User: The target is a DUF3291 domain-containing protein from Stappiaceae.

Target sequence: MARYHVSVTGLRLKSWFHVVLFWRHAMPSYNQAREAEGNVLTDVLKREGVHHTLTVWESETAMKRFLYRGAHRKAIKTFPRIATGTTWSYGSDEIPSWPEALAQLEKHGRTYTAPG

Starting binder: MSIKEIFKNFMEEFEEKIEKHFGGNPKKKKKMEKFAKMLQQTFDEFMKNNGDEEYDDKYDDQLEELMFEIKAEFGLEKFAEYFEKFEDKLFKVQ

Modelled complex:
């Protein structure tokens, strides 16, 4: 069993006008993740028009407790309306750098699917 | 520069651009001012307490409808550059 559970995502907004709705949900979600039990790292990066989020967790269970609560629960419902993108999670014995996490996302990322 | 200062500067510049580009068209100016008001409200809610996790879907729908109206009616590529520059500043302080 790996030491960490890593989650990396990339969202491309459908329109630049969606950026305000994105911030409305992404900023509280960032704070929620950073404060969540078992979170080791929460970081964000905008690169080539894509909004990336990197979270590192002590366990997959810790990440799952976070996913469907609070602001992030709301964000999961909102983001498919305003963005497309990919997500990937994996076990790792090290905290990845951004290049390492983005390489994982590029190679293995799955299309972000709306829950509705 | 703090996130609060970045938002404040952005809103001041955004209001200036609304006047510059729409000052001669009261109907369009009023619609852009409504968008600016909703944007300011969003920043204010963020700055107060990011634990307000019970955002109303109705507000999100109204914001999205207004954004689509503005996009369809005005074709505001110059504002797109402005928002992109703002986002670049926001991500640099994080």
């Amino acid at each position: 069993m790996a030491r960490y559970h890593v989650s990396v995502t990339g969202l491309r907004l459908k329109s630049w006008f969606h950026v305000v709705l994105f911030w409305r949900h992404a900023m509280p979600s960032y704070n929620q993740a950073r404060e969540a039990e078992g979170n080791v790292l929460t970081d964000v990066l905008k690169r080539e028009g894509v909004h990336h989020t990197l979270t590192v967790w002590e366990s997959e269970t810790a990440m799952k407790r976070f996913l469907y609560r609070g602001a992030h629960r709301k964000a999961i419902k909102t983001f498919p309306r305003i963005a497309t993108g990919t997500t990937w999670s994996y076990g790792s014995d090290e905290i990845p750098s951004w290049p390492e996490a983005l390489a994982q996302l590029e190679k293995h990322g799955r299309t972000y699917t709306a829950p509705g | 520069m703090s996130i609060k200062e970045i938002f404040k500067n952005f809103m001041e510049e955004f209001e200036e651009k609304i006047e510059k580009h729409f000052g001669g068209n009261p109907k369009k100016k009023k619609k852009m001012e409504k968008f600016a008001k909703m944007l300011q409200q969003t920043f204010d809610e963020f700055m107060k307490n990011n634990g307000d996790e019970e955002y109303d879907d109705k507000y999100d729908d109204q914001l999205e409808e207004l954004m689509f109206e503005i996009k369809a009616e005005f074709g505001l590529e110059k504002f797109a550059e402005y928002f992109e520059k703002f986002e670049d500043k926001l991500f640099k302080v994080q």

The structures and effects on binding discussed here are all computed, and only experiments could confirm them.

What does D56S+L90I do to the binder?

Reply: D56, in a loop, only grazes the target's R24, while L90 in helix 4 rests on the target's M27. The variant ranks worse than the start, which remains the baseline. S56 brushes the target's R24 and K74, and I90 has no lasting contact. Losing that nonpolar contact may matter, but the two mutations cannot be judged separately here.

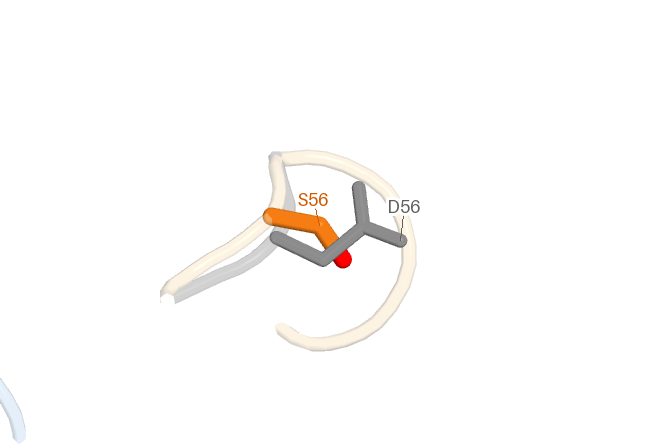
The D56S site has no target residue near enough to draw; close-ups show old side chains in gray, new ones in orange and target residues in blue. Here and below, any dashes link polar atoms that lie close in one sampled model; the discussion ignores those that don't recur across predictions.

User: What about F86Y?

Reply: F86, in helix 4, lies against the target's W23. This mutation is expected to hurt and is dropped. The variant has no reliable predicted placement on the target, so any explanation is tentative, but the added hydroxyl may be poorly accommodated in nonpolar surroundings.

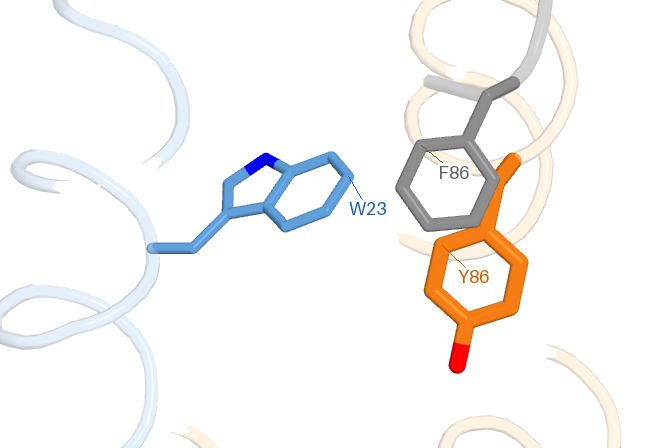
F86Y beside the target's W23.

User: And its neighbor, with E87D?

Reply: E87 touches the target's V19, hydrogen bonds to W23 and H51, and forms a salt bridge with K46. The variant is superior by the score and becomes the baseline. D87 keeps all these interactions, while the binder's F83 gains the target's V20 and its F91 makes a backbone hydrogen bond with the target's K46. Aspartate carries the same charge on a shorter, less flexible side chain, which may let helix 4 settle more snugly.

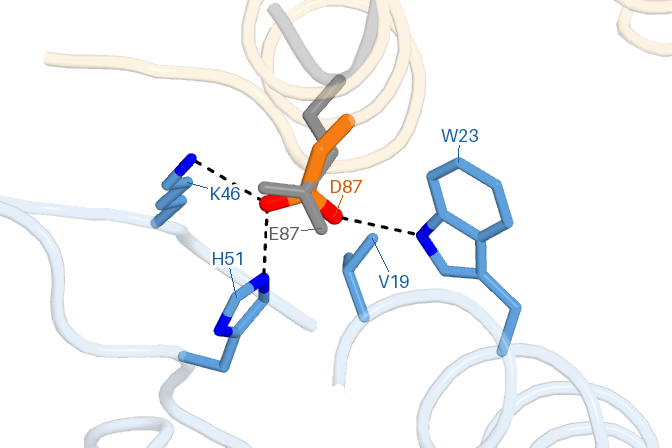
E87D among the target's V19, W23, K46 and H51.

User: How does L63I fare?

Reply: L63, in helix 3, contacts the target's V20. The variant ranks about level with the baseline and is not kept. I63 reaches the target's L21 and R24 as well as V20, so touching more residues does not by itself improve the prediction.

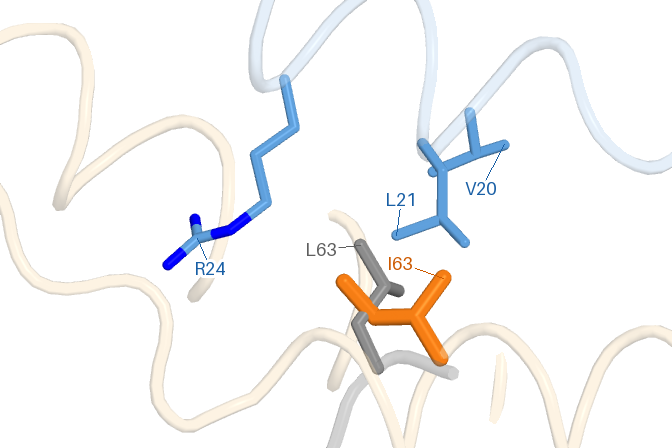
L63I with the target's V20, L21 and R24.

User: What happens with F10Y+L90I?

Reply: F10, in helix 1, has no stable contact with the target, and in this baseline L90 sits against the target's W23 and M27. By the score the pair is inferior, so the baseline stands. Y10 also stays off the target, and I90 keeps both partners. The contacts offer no clear explanation, and either mutation could be responsible.

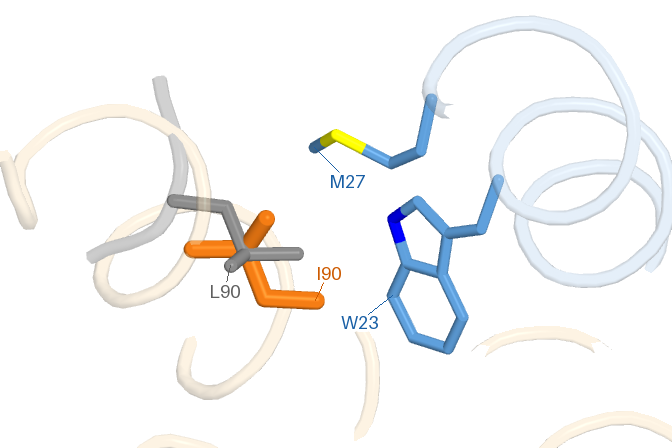
L90I next to the target's W23 and M27.

User: What does E53D do?

Reply: E53 is a loop residue that just skims the target's G70. The mutation is expected to help and joins E87D in the baseline. D53 forms a salt bridge with the target's R73 and a backbone hydrogen bond with K74. Elsewhere, the binder's E64 gains a hydrogen bond to the target's H18. The shorter acid probably positions the loop better against this positively charged stretch.

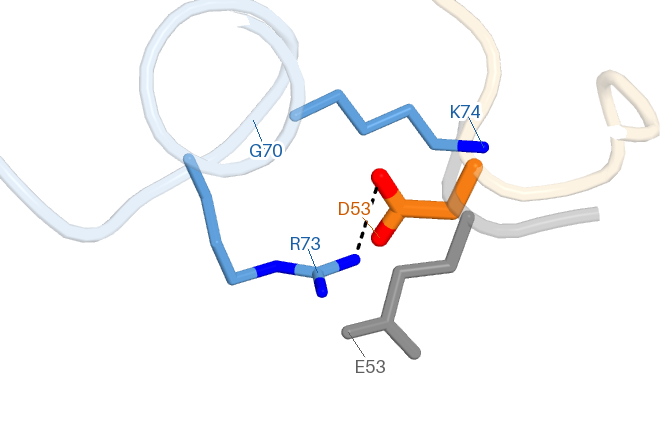
E53D near the target's G70, R73 and K74, with the old binder overlaid on the new pose.

User: What about L90I by itself?

Reply: L90 now leans on the target's W23. The variant ranks worse and is set aside. I90 touches the target's M27 instead, and the binder's I3 loses its contact with that methionine. Isoleucine branches right next to the backbone, which changes its shape and suits a helix less well than leucine. That plausible cost could also have affected the earlier pairs containing L90I.

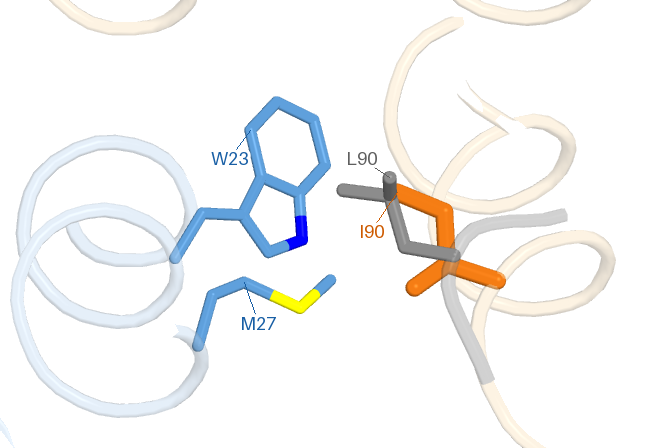
L90I with the target's W23 and M27.

User: How about F83L?

Reply: F83, in helix 4, nestles against the target's W16 and V20. The variant is far inferior by the score and is not carried forward. L83 keeps the target's W16 but trades V20 for V19, and other contacts shift around it. Leucine is still hydrophobic, so the likely loss is the ring's size and flat face, which suit packing against tryptophan.

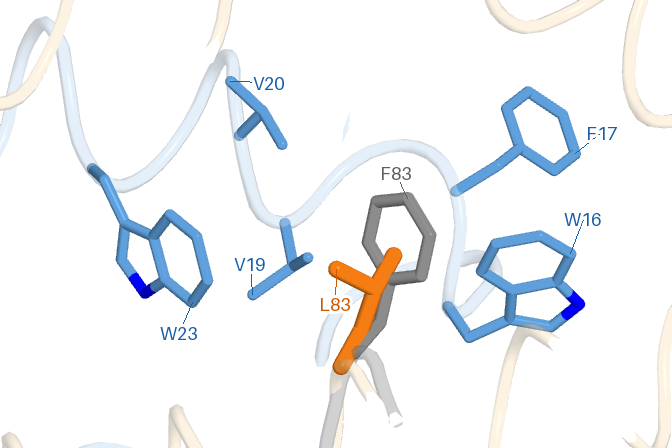
F83L amid the target's W16, F17, V19, V20 and W23.

User: What is the effect of E64A+L90V?

Reply: E64, in helix 3, touches the target's L21, hydrogen bonds to H18 and forms a salt bridge with R81. The binder's L90 contacts the target's W23. Together the mutations are expected to hurt greatly, and neither is kept. A64 makes no persistent contact, and V90 meets the target's M27 instead. Alanine cannot replace glutamate's polar interactions, and valine branches near the backbone as isoleucine does, so both may contribute.

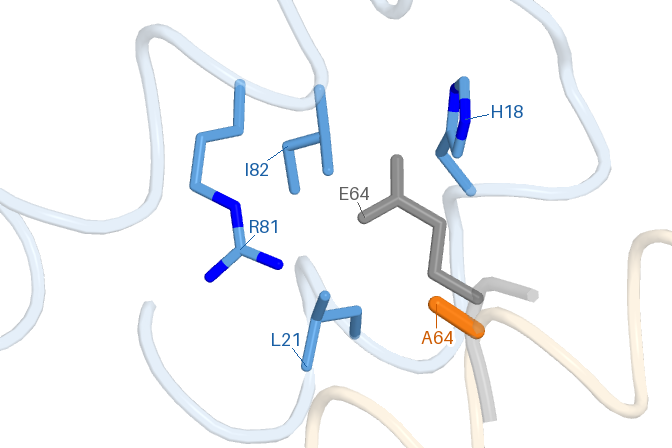
E64A facing the target's H18, L21, R81 and I82.

User: What does L63I do on the current baseline?

Reply: Here L63 rests on the target's L21. This time the variant ranks worse, leaving the baseline unchanged. I63 again touches the target's V20, L21 and R24, but the binder's E64 loses its hydrogen bond to the target's H18. The same mutation made little difference before E53D, so its effect may depend on how the rest of the binder sits.

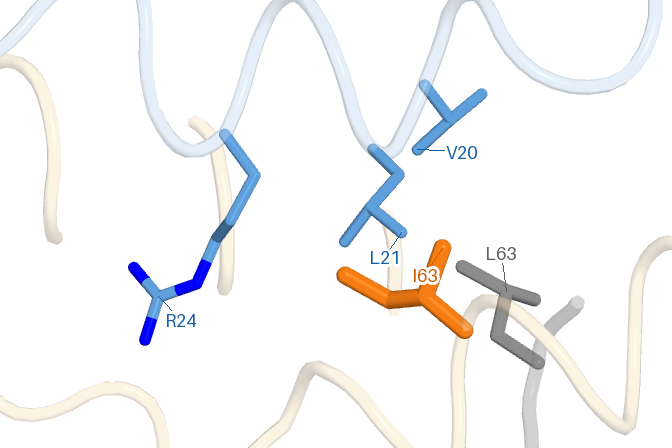
L63I alongside the target's V20, L21 and R24.

User: And I3L+F91I?

Reply: I3, in helix 1, contacts the target's M27. F91, in helix 4, covers the target's W23, V44, L45, K46 and H51. The pair is superior by the score, and both mutations enter the baseline. L3 retains the target's M27, while I91 keeps only W23, V44 and K46. The binder's E84 gains a salt bridge with the target's K46. A smaller residue at 91 may let helix 4 adjust, but neither mutation can be credited alone.

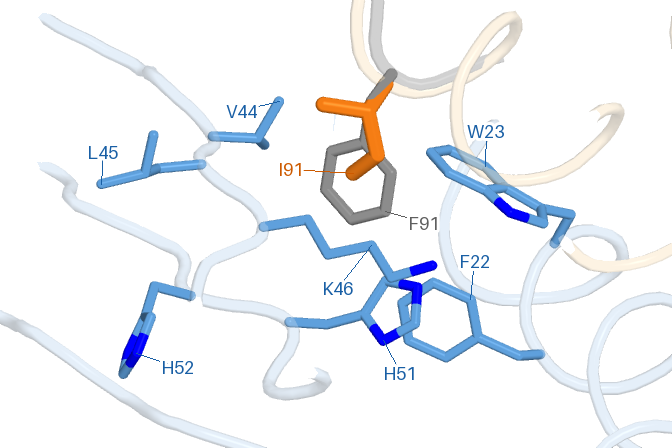
F91I with the surrounding target residues, including W23, V44, K46 and H51.

User: How does L90E turn out?

Reply: In this baseline, L90 lies against the target's W23 and M27. The variant ranks far worse and is discarded. No dependable binding pose is predicted. A carboxylate beside tryptophan and methionine would probably give up water without finding a compensating positive charge.

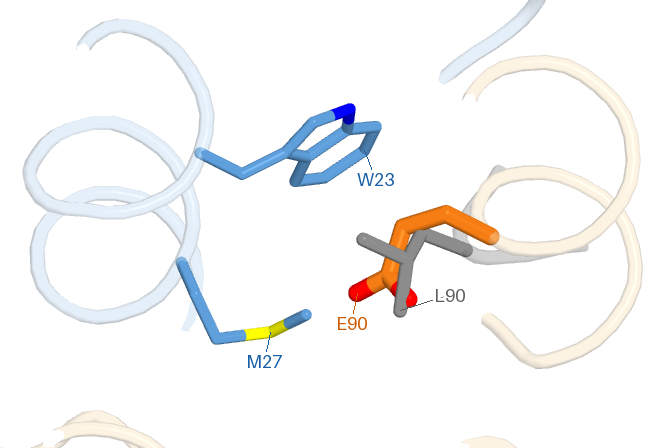
L90E by the target's W23 and M27.

User: What about N50Y+L63P+D87E?

Reply: N50, in a loop, has no regular target partner, and L63 touches the target's V20 and L21. D87 bonds with the target's W23, H51 and K46 and touches V19. The combination is expected to hurt badly, so the baseline holds. The model cannot place this variant with confidence. Proline lacks the backbone NH that a helix needs and may disrupt helix 3, while D87E reverses an earlier gain, but their shares cannot be separated from that of N50Y.

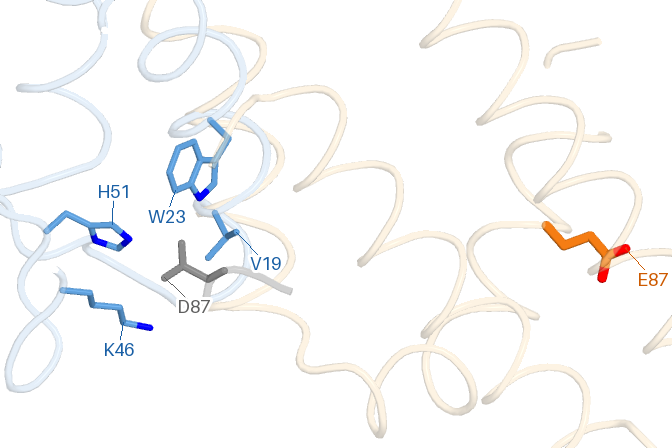
D87E with the target's V19, W23, K46 and H51, the variant overlaid on the earlier design's pose.

User: What does F83Q do?

Reply: F83 still sits against the target's W16 and V20. By the score this variant is far inferior, and phenylalanine stays. Its position on the target is too uncertain to assign contacts. Since both nonpolar leucine and polar glutamine fall well short, the site seems to need a large hydrophobic ring.

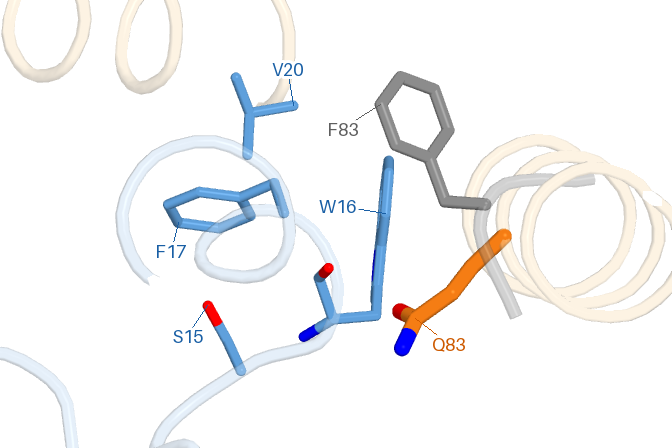
F83Q near the target's S15, W16, F17 and V20, the variant overlaid on the earlier design's pose.

User: How does N50L+I91T compare?

Reply: N50 makes no consistent contact, whereas I91 touches the target's W23, V44 and K46. The variant is roughly tied with the baseline and is not adopted. L50 grazes the target's N31, and T91 keeps only W23. Position 91 may tolerate a smaller, more polar residue, unless N50L is offsetting a loss.

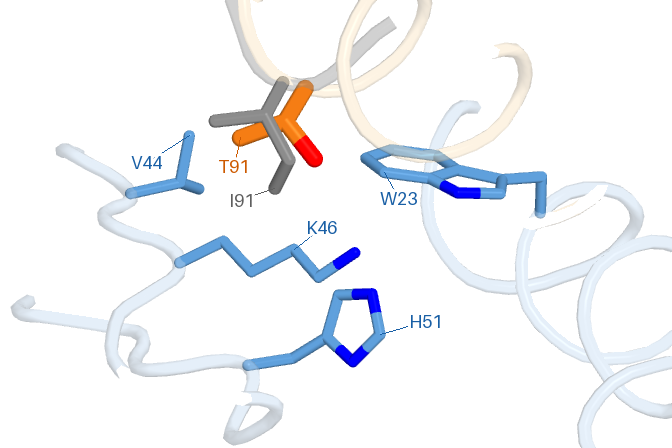
I91T with the target's W23, V44, K46 and H51.

User: What happens with M67I+L76H+Q94L?

Reply: M67, in helix 3, contacts the target's F17 and L21, and the binder's loop residue L76 touches the target's W16. Q94, at the binder's C-terminus, lies on the target's W23, Y30 and V44, with a backbone hydrogen bond to R34. The variant ranks better and becomes the baseline.

I67 meets the target's F17 and H18, while H76 only brushes K14, S15 and F17. L94 keeps the target's W23, Y30 and V44 but loses the hydrogen bond. Leucine plausibly suits that largely nonpolar patch better than glutamine, though the gain can only be assigned to the three mutations together.

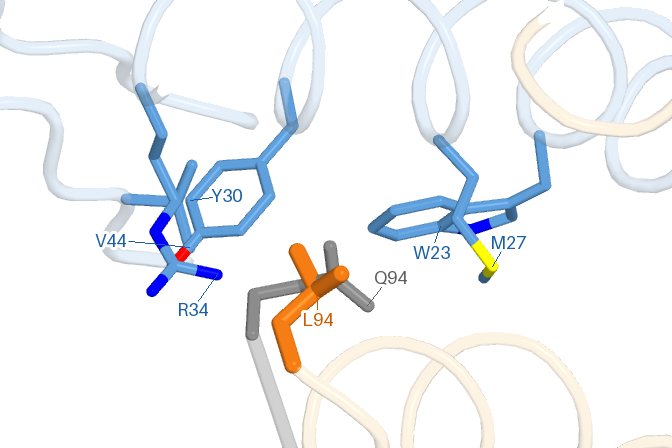
Q94L among the target's W23, M27, Y30, R34 and V44.

User: Which design is best overall?

Reply: That baseline is, carrying I3L+E53D+M67I+L76H+E87D+F91I+Q94L. It ranks far better than the start, and its interface is predicted with confidence.

Final binder: MSLKEIFKNFMEEFEEKIEKHFGGNPKKKKKMEKFAKMLQQTFDEFMKNNGDDEYDDKYDDQLEELIFEIKAEFGHEKFAEYFEKFDDKLIKVL

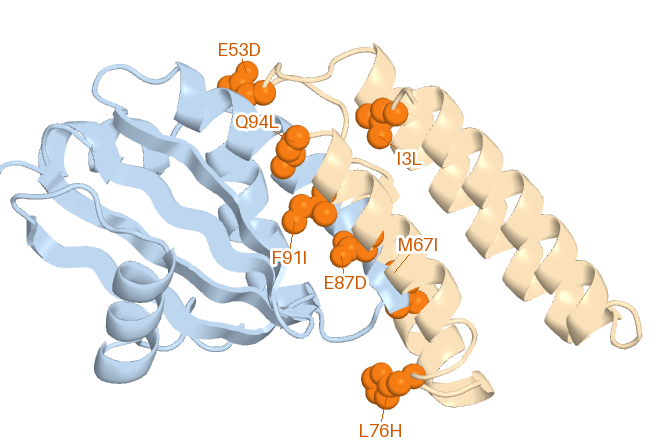
The final complex, with the target in pale blue, the binder in pale orange and side chains that differ from the start as orange spheres.

User: So what does this target want from a binder?

Reply: The predictions favor nonpolar side chains over the target's exposed helical surface from W16 to M27, with acids placed against the nearby basic residues. On the binder, the clearest nonpolar preferences are phenylalanine at 83, against the target's W16, F17 and V19, and leucine at 90, against its W23. Phenylalanine also beats tyrosine at 86. The binder's I67 and I70 cover the target's F17, and its I91 and L94 extend the packing to the target's V44, although those individual preferences are less certain.

Among the acids, the predictions favor aspartate over glutamate at binder position 87, where it bonds with the target's W23, H51 and K46, and at 53, in the loop beside the target's K74. The final model also pairs the binder's D60 with the target's R24, D61 and E64 with R81, and E84 and D88 with K46.

The predictions argue against losing the ring at binder position 83, adding a hydroxyl at 86, or putting a negative charge or a branch next to the backbone at 90. Isoleucine at 63 brings no benefit despite its wider contacts. Proline at 63 and alanine at 64 also look risky, though each appears only alongside other mutations.